The binder covers a largely helical surface, with an adjoining loop, where hydrophobic side chains lie among charged ones. The target is a RapZ C-terminal domain-containing protein from Desulfobulbaceae, possibly just one domain of it, and the binder is a nanobody. Every structure and binding effect described here is predicted by computation, not measured.

Target sequence: MLSFLSRVRVQRERCVLTEKRGEAISNSGVQPFKVSLFSFGFKHGAPVADLVWDVRFLPNPYWVAELKERSGLEVDVAAYVLENDTAREFFVLLEPLLLYLCDHHADGKRGELHIAVGCTGGRHRSVAVVEYLRKFLDRTPYNLNVFHRDKEKR

Starting nanobody: QVQLVETGGGLVQAGGSLRLSCAASGRSLRSYTIAWFRQAPGTEREFVALIYANGDTEYADSVKGRFVISRDNDKNMAYLQMNSLKSEDTAIYYCGAGRFGLYDDPRNPNNYDYWGQGTQVTVSS

Numbering is sequential along each chain, without an antibody scheme. Edits are always in the binder, and each mutant is built on and compared with the baseline, the best design so far.

Q: In CDR3, L102 packs against target Y132 and K135 and hydrogen-bonds through its backbone to target E95. Y103 also rests on target Y132, while D113 has no steady partner. What follows from L102->F, Y103->V and D113->F?

A: The mutant scores far below the baseline. No reliable pose emerges, so the responsible edit cannot be identified.

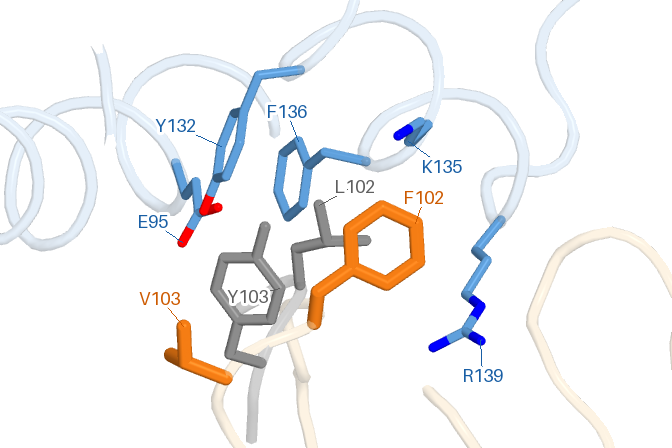
L102->F and Y103->V overlaid on the earlier pose near target E95, Y132 and K135, with old side chains gray, new ones orange and target residues blue. Here and below, any dashes link polar atoms that lie close in one sampled model; the text counts only contacts that most of the models share.

Q: In CDR2, A53 grazes target R139, T140 and P141. N54 hydrogen-bonds to the backbone of target D138 and R139 and packs against the latter. What do A53->W and N54->A do?

A: They bring a large predicted loss, with no dependable pose. Tryptophan may crowd the target, or the asparagine's side-chain bond may be missed.

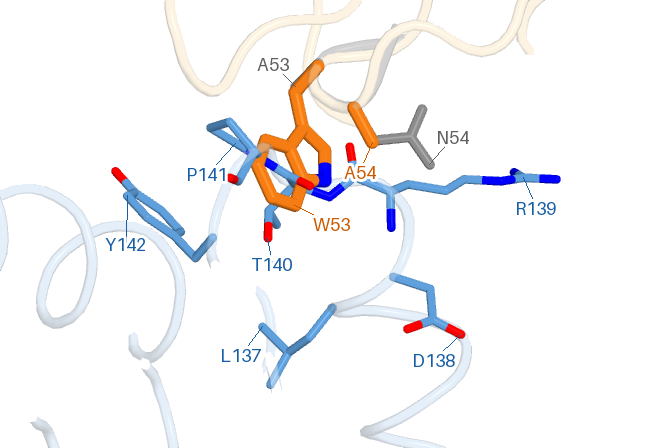
A53->W and N54->A overlaid on the earlier pose beside target D138, R139, T140 and P141.

Q: Y52, in CDR2, lies against target R139. How does Y52->L fare?

A: The modelled interface improves, making this the baseline. Leucine only brushes target R139 and the pose shifts, so a smaller side chain may let the binder settle better.

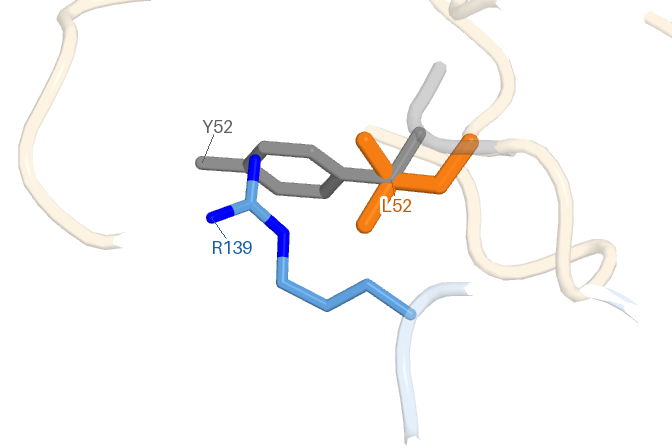
Y52->L beside target R139.

Q: In CDR3, F100 skims target F136 and Y103 leans on target Y132. What about F100->L with Y103->A?

A: The pair is predicted to stabilize the complex and is kept. Both new residues touch the target only lightly. In a shifted pose, binder R99 gains packing on target Y100, while binder L102 loses a backbone hydrogen bond to target R139. Shedding bulk may help CDR3 seat itself.

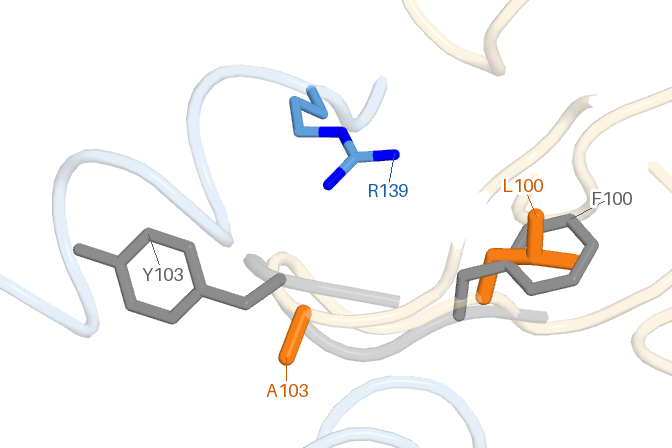
Y103->A and F100->L near target R139, with the old binder overlaid on the new pose.

Q: CDR3's D104 forms a salt bridge with target R9, while D113 and Y114 make no lasting contact. What comes of D104->H, D113->Q and Y114->L?

A: A predicted gain makes this mutant the baseline. H104 packs on target V92 and P96 and hydrogen-bonds to that valine's backbone. The pose moves so that binder A103 meets target F91 and V92 and binder R99 reaches target P96. Histidine plausibly suits this hydrophobic patch better than aspartate, though binder Q113 and L114, still without steady contacts, could contribute indirectly.

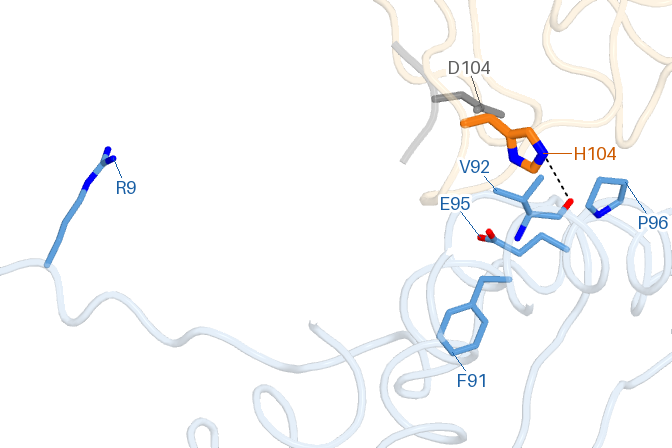
D104->H with target R9, V92 and P96.

Q: In CDR1, R30 forms a salt bridge with target D107 and hydrogen-bonds to target Y142 and the backbone of target D103. H104 sits on target V92 and P96. What happens with R30->I and H104->L?

A: The mutant scores about level, and the baseline stays. I30 packs on target P141 and L104 on target V92, so hydrophobic contact may offset the lost polar bonds.

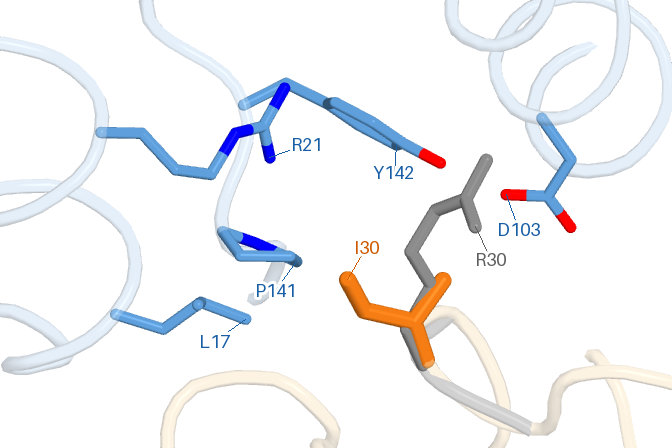
R30->I near target D103, P141 and Y142, with the old binder overlaid on the new pose.

Q: CDR3's L100 makes only glancing contact with target L99 and F136. Does L100->I matter?

A: The modelled interface deteriorates sharply. Isoleucine's own contacts remain faint, but binder A103 loses its packing on target F91 and V92 and its backbone bond to target E95. Branching next to the backbone may distort the loop.

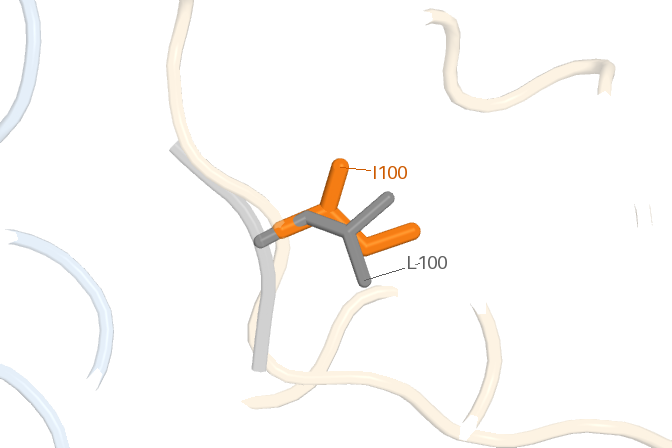
L100->I, with no target residue close enough to be drawn.

Q: CDR3's R99 lies along target P96, L99 and Y100 and pairs with the charge of target D103. A103 packs on target F91 and V92, its backbone bonding to target E95 and Y132. How do R99->F and A103->F fare?

A: They are predicted to destabilize the complex greatly. F99 keeps the packing but cannot form the salt bridge, and F103 lies against target R88 and V92. The pose shifts, costing binder R30 its hydrogen bonds. Lost charge, added bulk or both could be responsible.

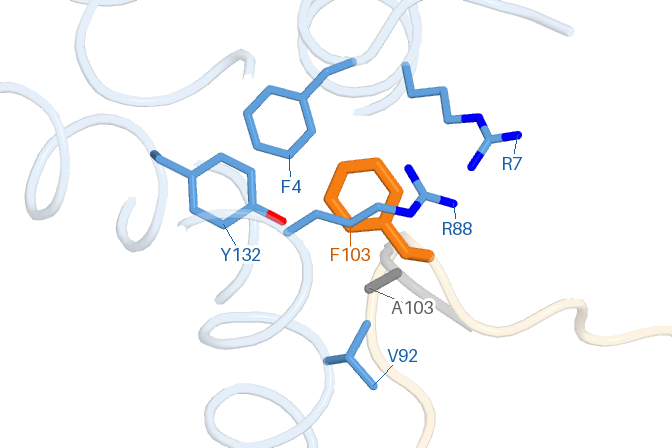
A103->F near target R88, V92 and Y132, with the old binder overlaid on the new pose.

Q: L52 now packs against target R139, and A103 against target F91 and V92. What results from L52->T and A103->W?

A: The predicted loss is large. T52 scarcely reaches target R139, and W103 lies instead against target F4, R7 and R88. Binder L102 loses target K135, and binder H104 its bond to target V92, suggesting that the big ring displaces CDR3, although threonine may also contribute.

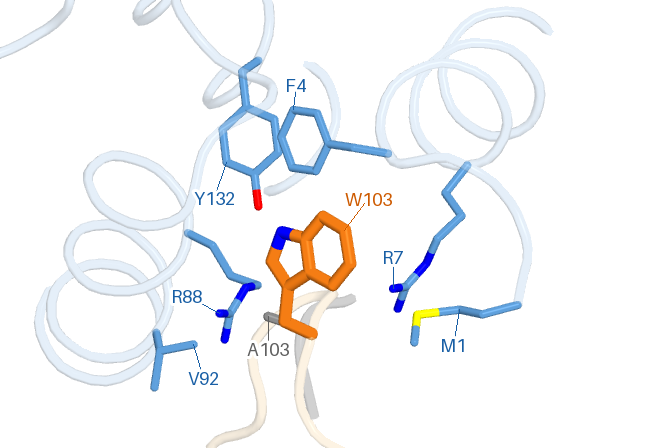
A103->W near target F4, R7 and R88, with the old binder overlaid on the new pose.

Q: CDR1's S31 touches target L99 and hydrogen-bonds to target D103. CDR3's G101 just brushes target E95, F136 and R139. What do S31->G and G101->Q bring?

A: The mutant falls far below the baseline's score. G31 has no steady contact. Q101 bonds to the backbone of target F91 and V92 and packs on target E95 and P96, but binder R99 loses target P96 and Y100. The new contacts may come at the expense of the loop's fit.

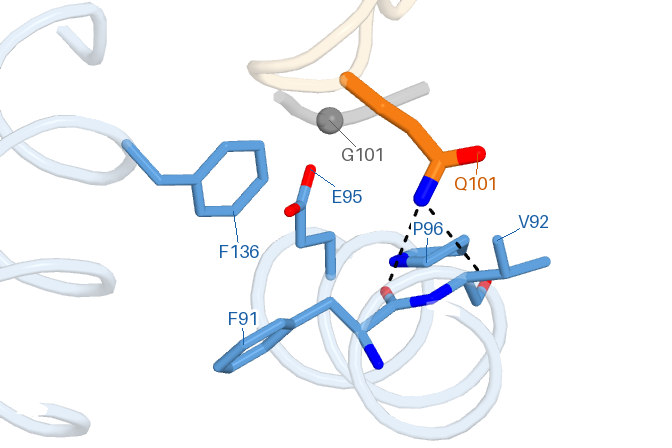
G101->Q among target F91, V92, E95 and P96.

Q: With L52 against target R139 and A103 against target F91 and V92, what do L52->V and A103->V do?

A: The mutant scores above the baseline and replaces it. V52 still packs on target R139. V103 adds target R88 to its packing and keeps the backbone bond to target E95. Valine probably fills this patch without crowding it, though neither edit is tested alone.

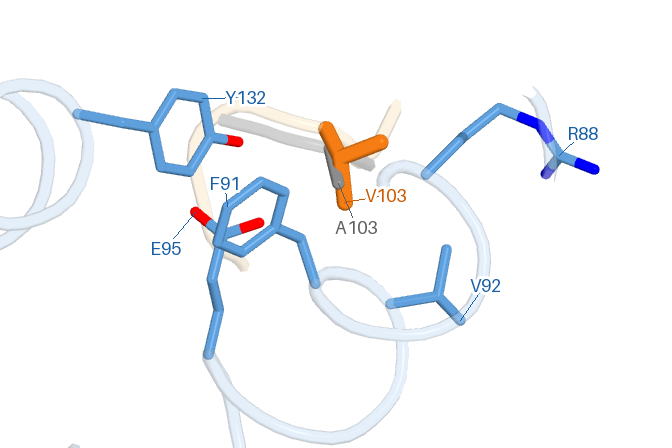
A103->V among target R88, F91, V92 and E95.

Q: S31 contacts target L99 and D103, and V103 nestles against target R88, F91 and V92. What about S31->G with V103->Y?

A: The modelled interface deteriorates. G31 bonds to target D103 through its backbone, and Y103 additionally reaches target F4 and Y132. However, the pose shifts, binder R30 loses its hydrogen bonds and binder L102 leaves target K135. This resembles the mutant with phenylalanine at 103, hinting again at excess bulk.

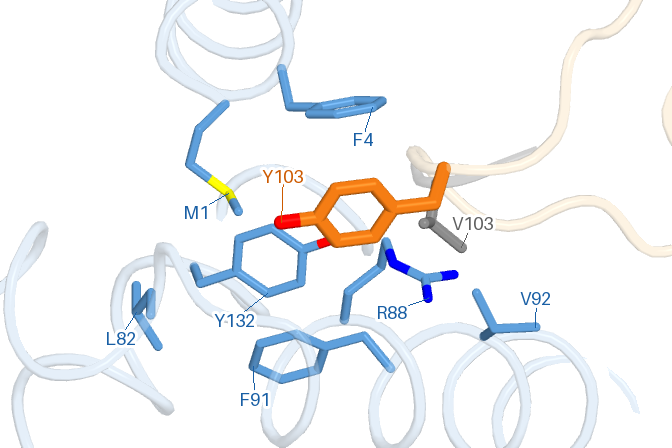
V103->Y near target F4, R88, F91 and Y132, with the old binder overlaid on the new pose.

Q: R30 engages target D103, D107 and Y142, while S31 contacts target L99 and D103. How do R30->K and S31->A fare?

A: A large predicted loss follows. K30 finds no steady partner, and A31 only grazes the surface. Positive charge alone apparently cannot sustain CDR1's polar network once arginine's forked tip and serine's hydroxyl are gone.

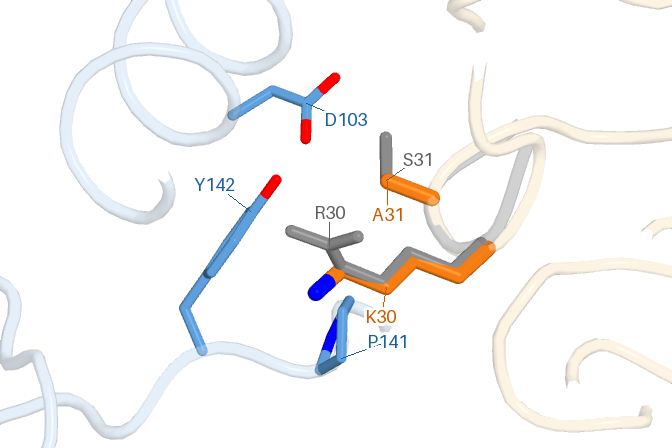
R30->K and S31->A near target D103, P141 and Y142, with the old binder overlaid on the new pose.

Q: L100 still only skims target L99 and F136. What does L100->S do?

A: It is predicted to destabilize the complex severely, and no trustworthy pose remains. Direct contacts do not explain this; leucine may support CDR3's shape.

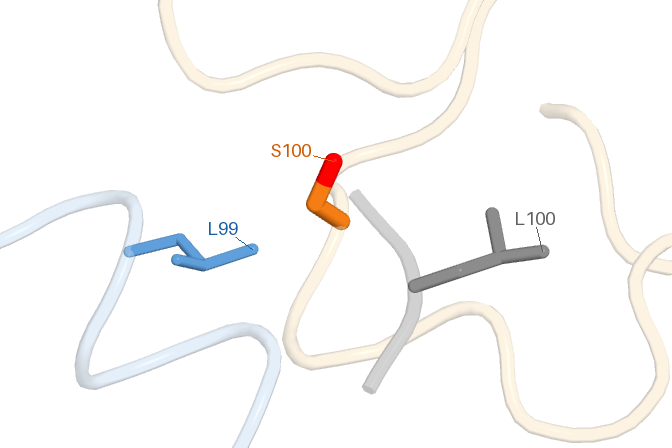
L100->S overlaid on the earlier pose near target L99.

Q: R30 and S31 both hydrogen-bond to target D103, and N54 to the backbone of target D138 and R139. What follows from R30->I, S31->L and N54->Q?

A: The mutant scores far lower and yields no convincing pose. Isoleucine at 30 is tolerated in an earlier mutant, so suspicion falls on the other edits or on disturbing CDR1 and CDR2 together.

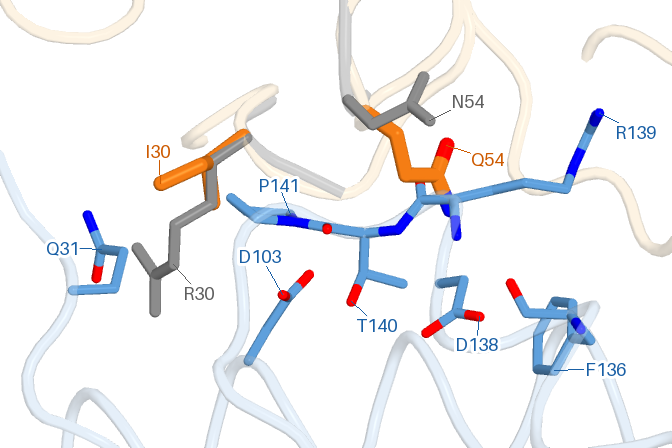
N54->Q and R30->I overlaid on the earlier pose near target D103, D138, R139 and P141.

Q: R30 contacts target D103, D107 and Y142, and L102 packs among target Y132, K135, F136 and R139. What do R30->Y and L102->N bring?

A: The modelled interface deteriorates greatly. Y30 trades polar bonds for packing on target P141 and Y142. N102 keeps target E95 and F136 and hydrogen-bonds to target R139, but loses target Y132 and K135. A polar amide probably suits this pocket of rings and long side-chain stems poorly, though the edit at 30 may share the blame.

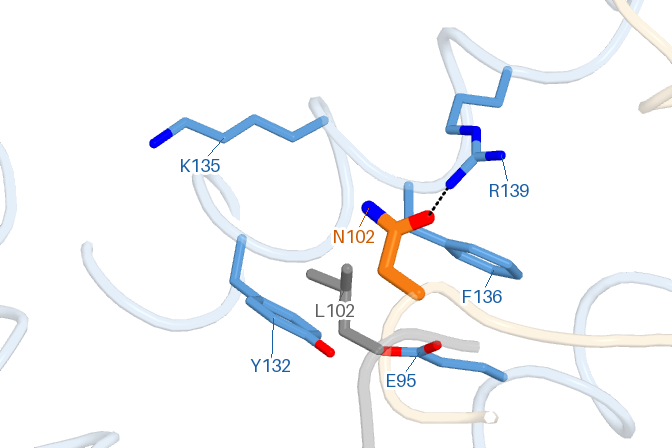
L102->N among target E95, Y132, K135, F136 and R139.

Q: V103 packs on target R88, F91 and V92, with a backbone bond to target E95. What does V103->E do?

A: The predicted loss is large. Glutamate touches target R88 and V92 and hydrogen-bonds to target Y132, but loses target F91 and E95. A negative charge probably fits badly on a hydrophobic patch beside another glutamate.

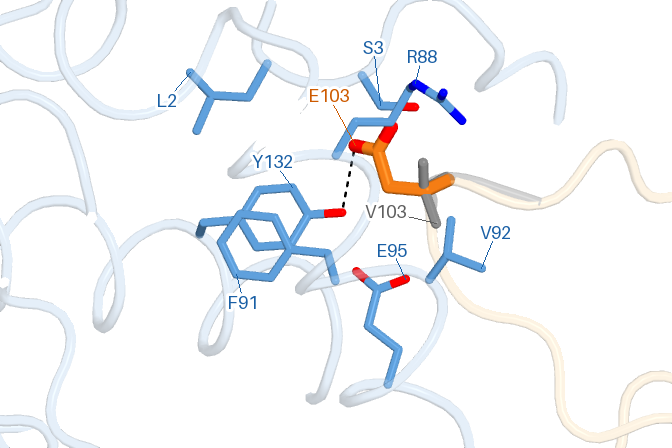
V103->E near target R88, F91, E95 and Y132, with the old binder overlaid on the new pose.

The best design carries Y52->V, F100->L, Y103->V, D104->H, D113->Q and Y114->L. It scores far above the start, with a confidently predicted interface.

Final nanobody: QVQLVETGGGLVQAGGSLRLSCAASGRSLRSYTIAWFRQAPGTEREFVALIVANGDTEYADSVKGRFVISRDNDKNMAYLQMNSLKSEDTAIYYCGAGRLGLVHDPRNPNNYQLWGQGTQVTVSS

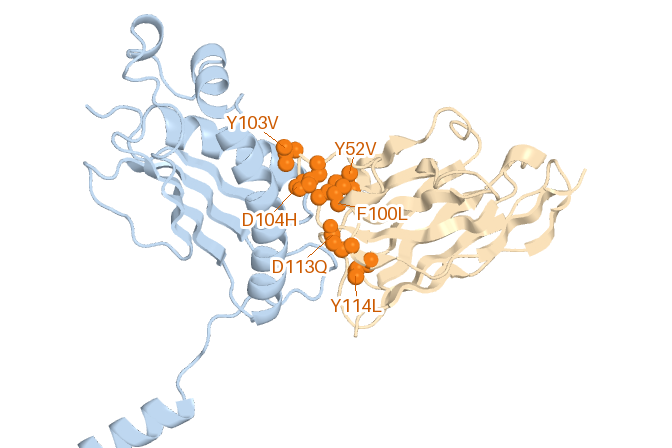
The whole final complex, with the target pale blue, the binder pale orange and side chains that differ from the start as orange spheres.

The predictions favor a compact, mostly hydrophobic CDR3 tip: leucine at binder 102 among target Y132, K135, F136 and R139, valine at 103 against target R88, F91 and V92, and histidine at 104 over target V92 and P96. Leucine at 100 matters despite its faint contacts, and the best design keeps glycine at 101.

Around this tip, they favor polar anchors: binder R99, S31 and R30 at target D103, with R30 also reaching target D107 and Y142, and binder N54 at the backbone of target D138 and R139. These are only changed in combination, and R30 appears replaceable in one mutant. A modest aliphatic residue at binder 52 suits target R139.

The clearest things to avoid, by these predictions, are isoleucine or serine at binder 100 and glutamate at 103. Combined edits also argue against aromatic rings at 103, asparagine at 102 and stripping away the polar anchors.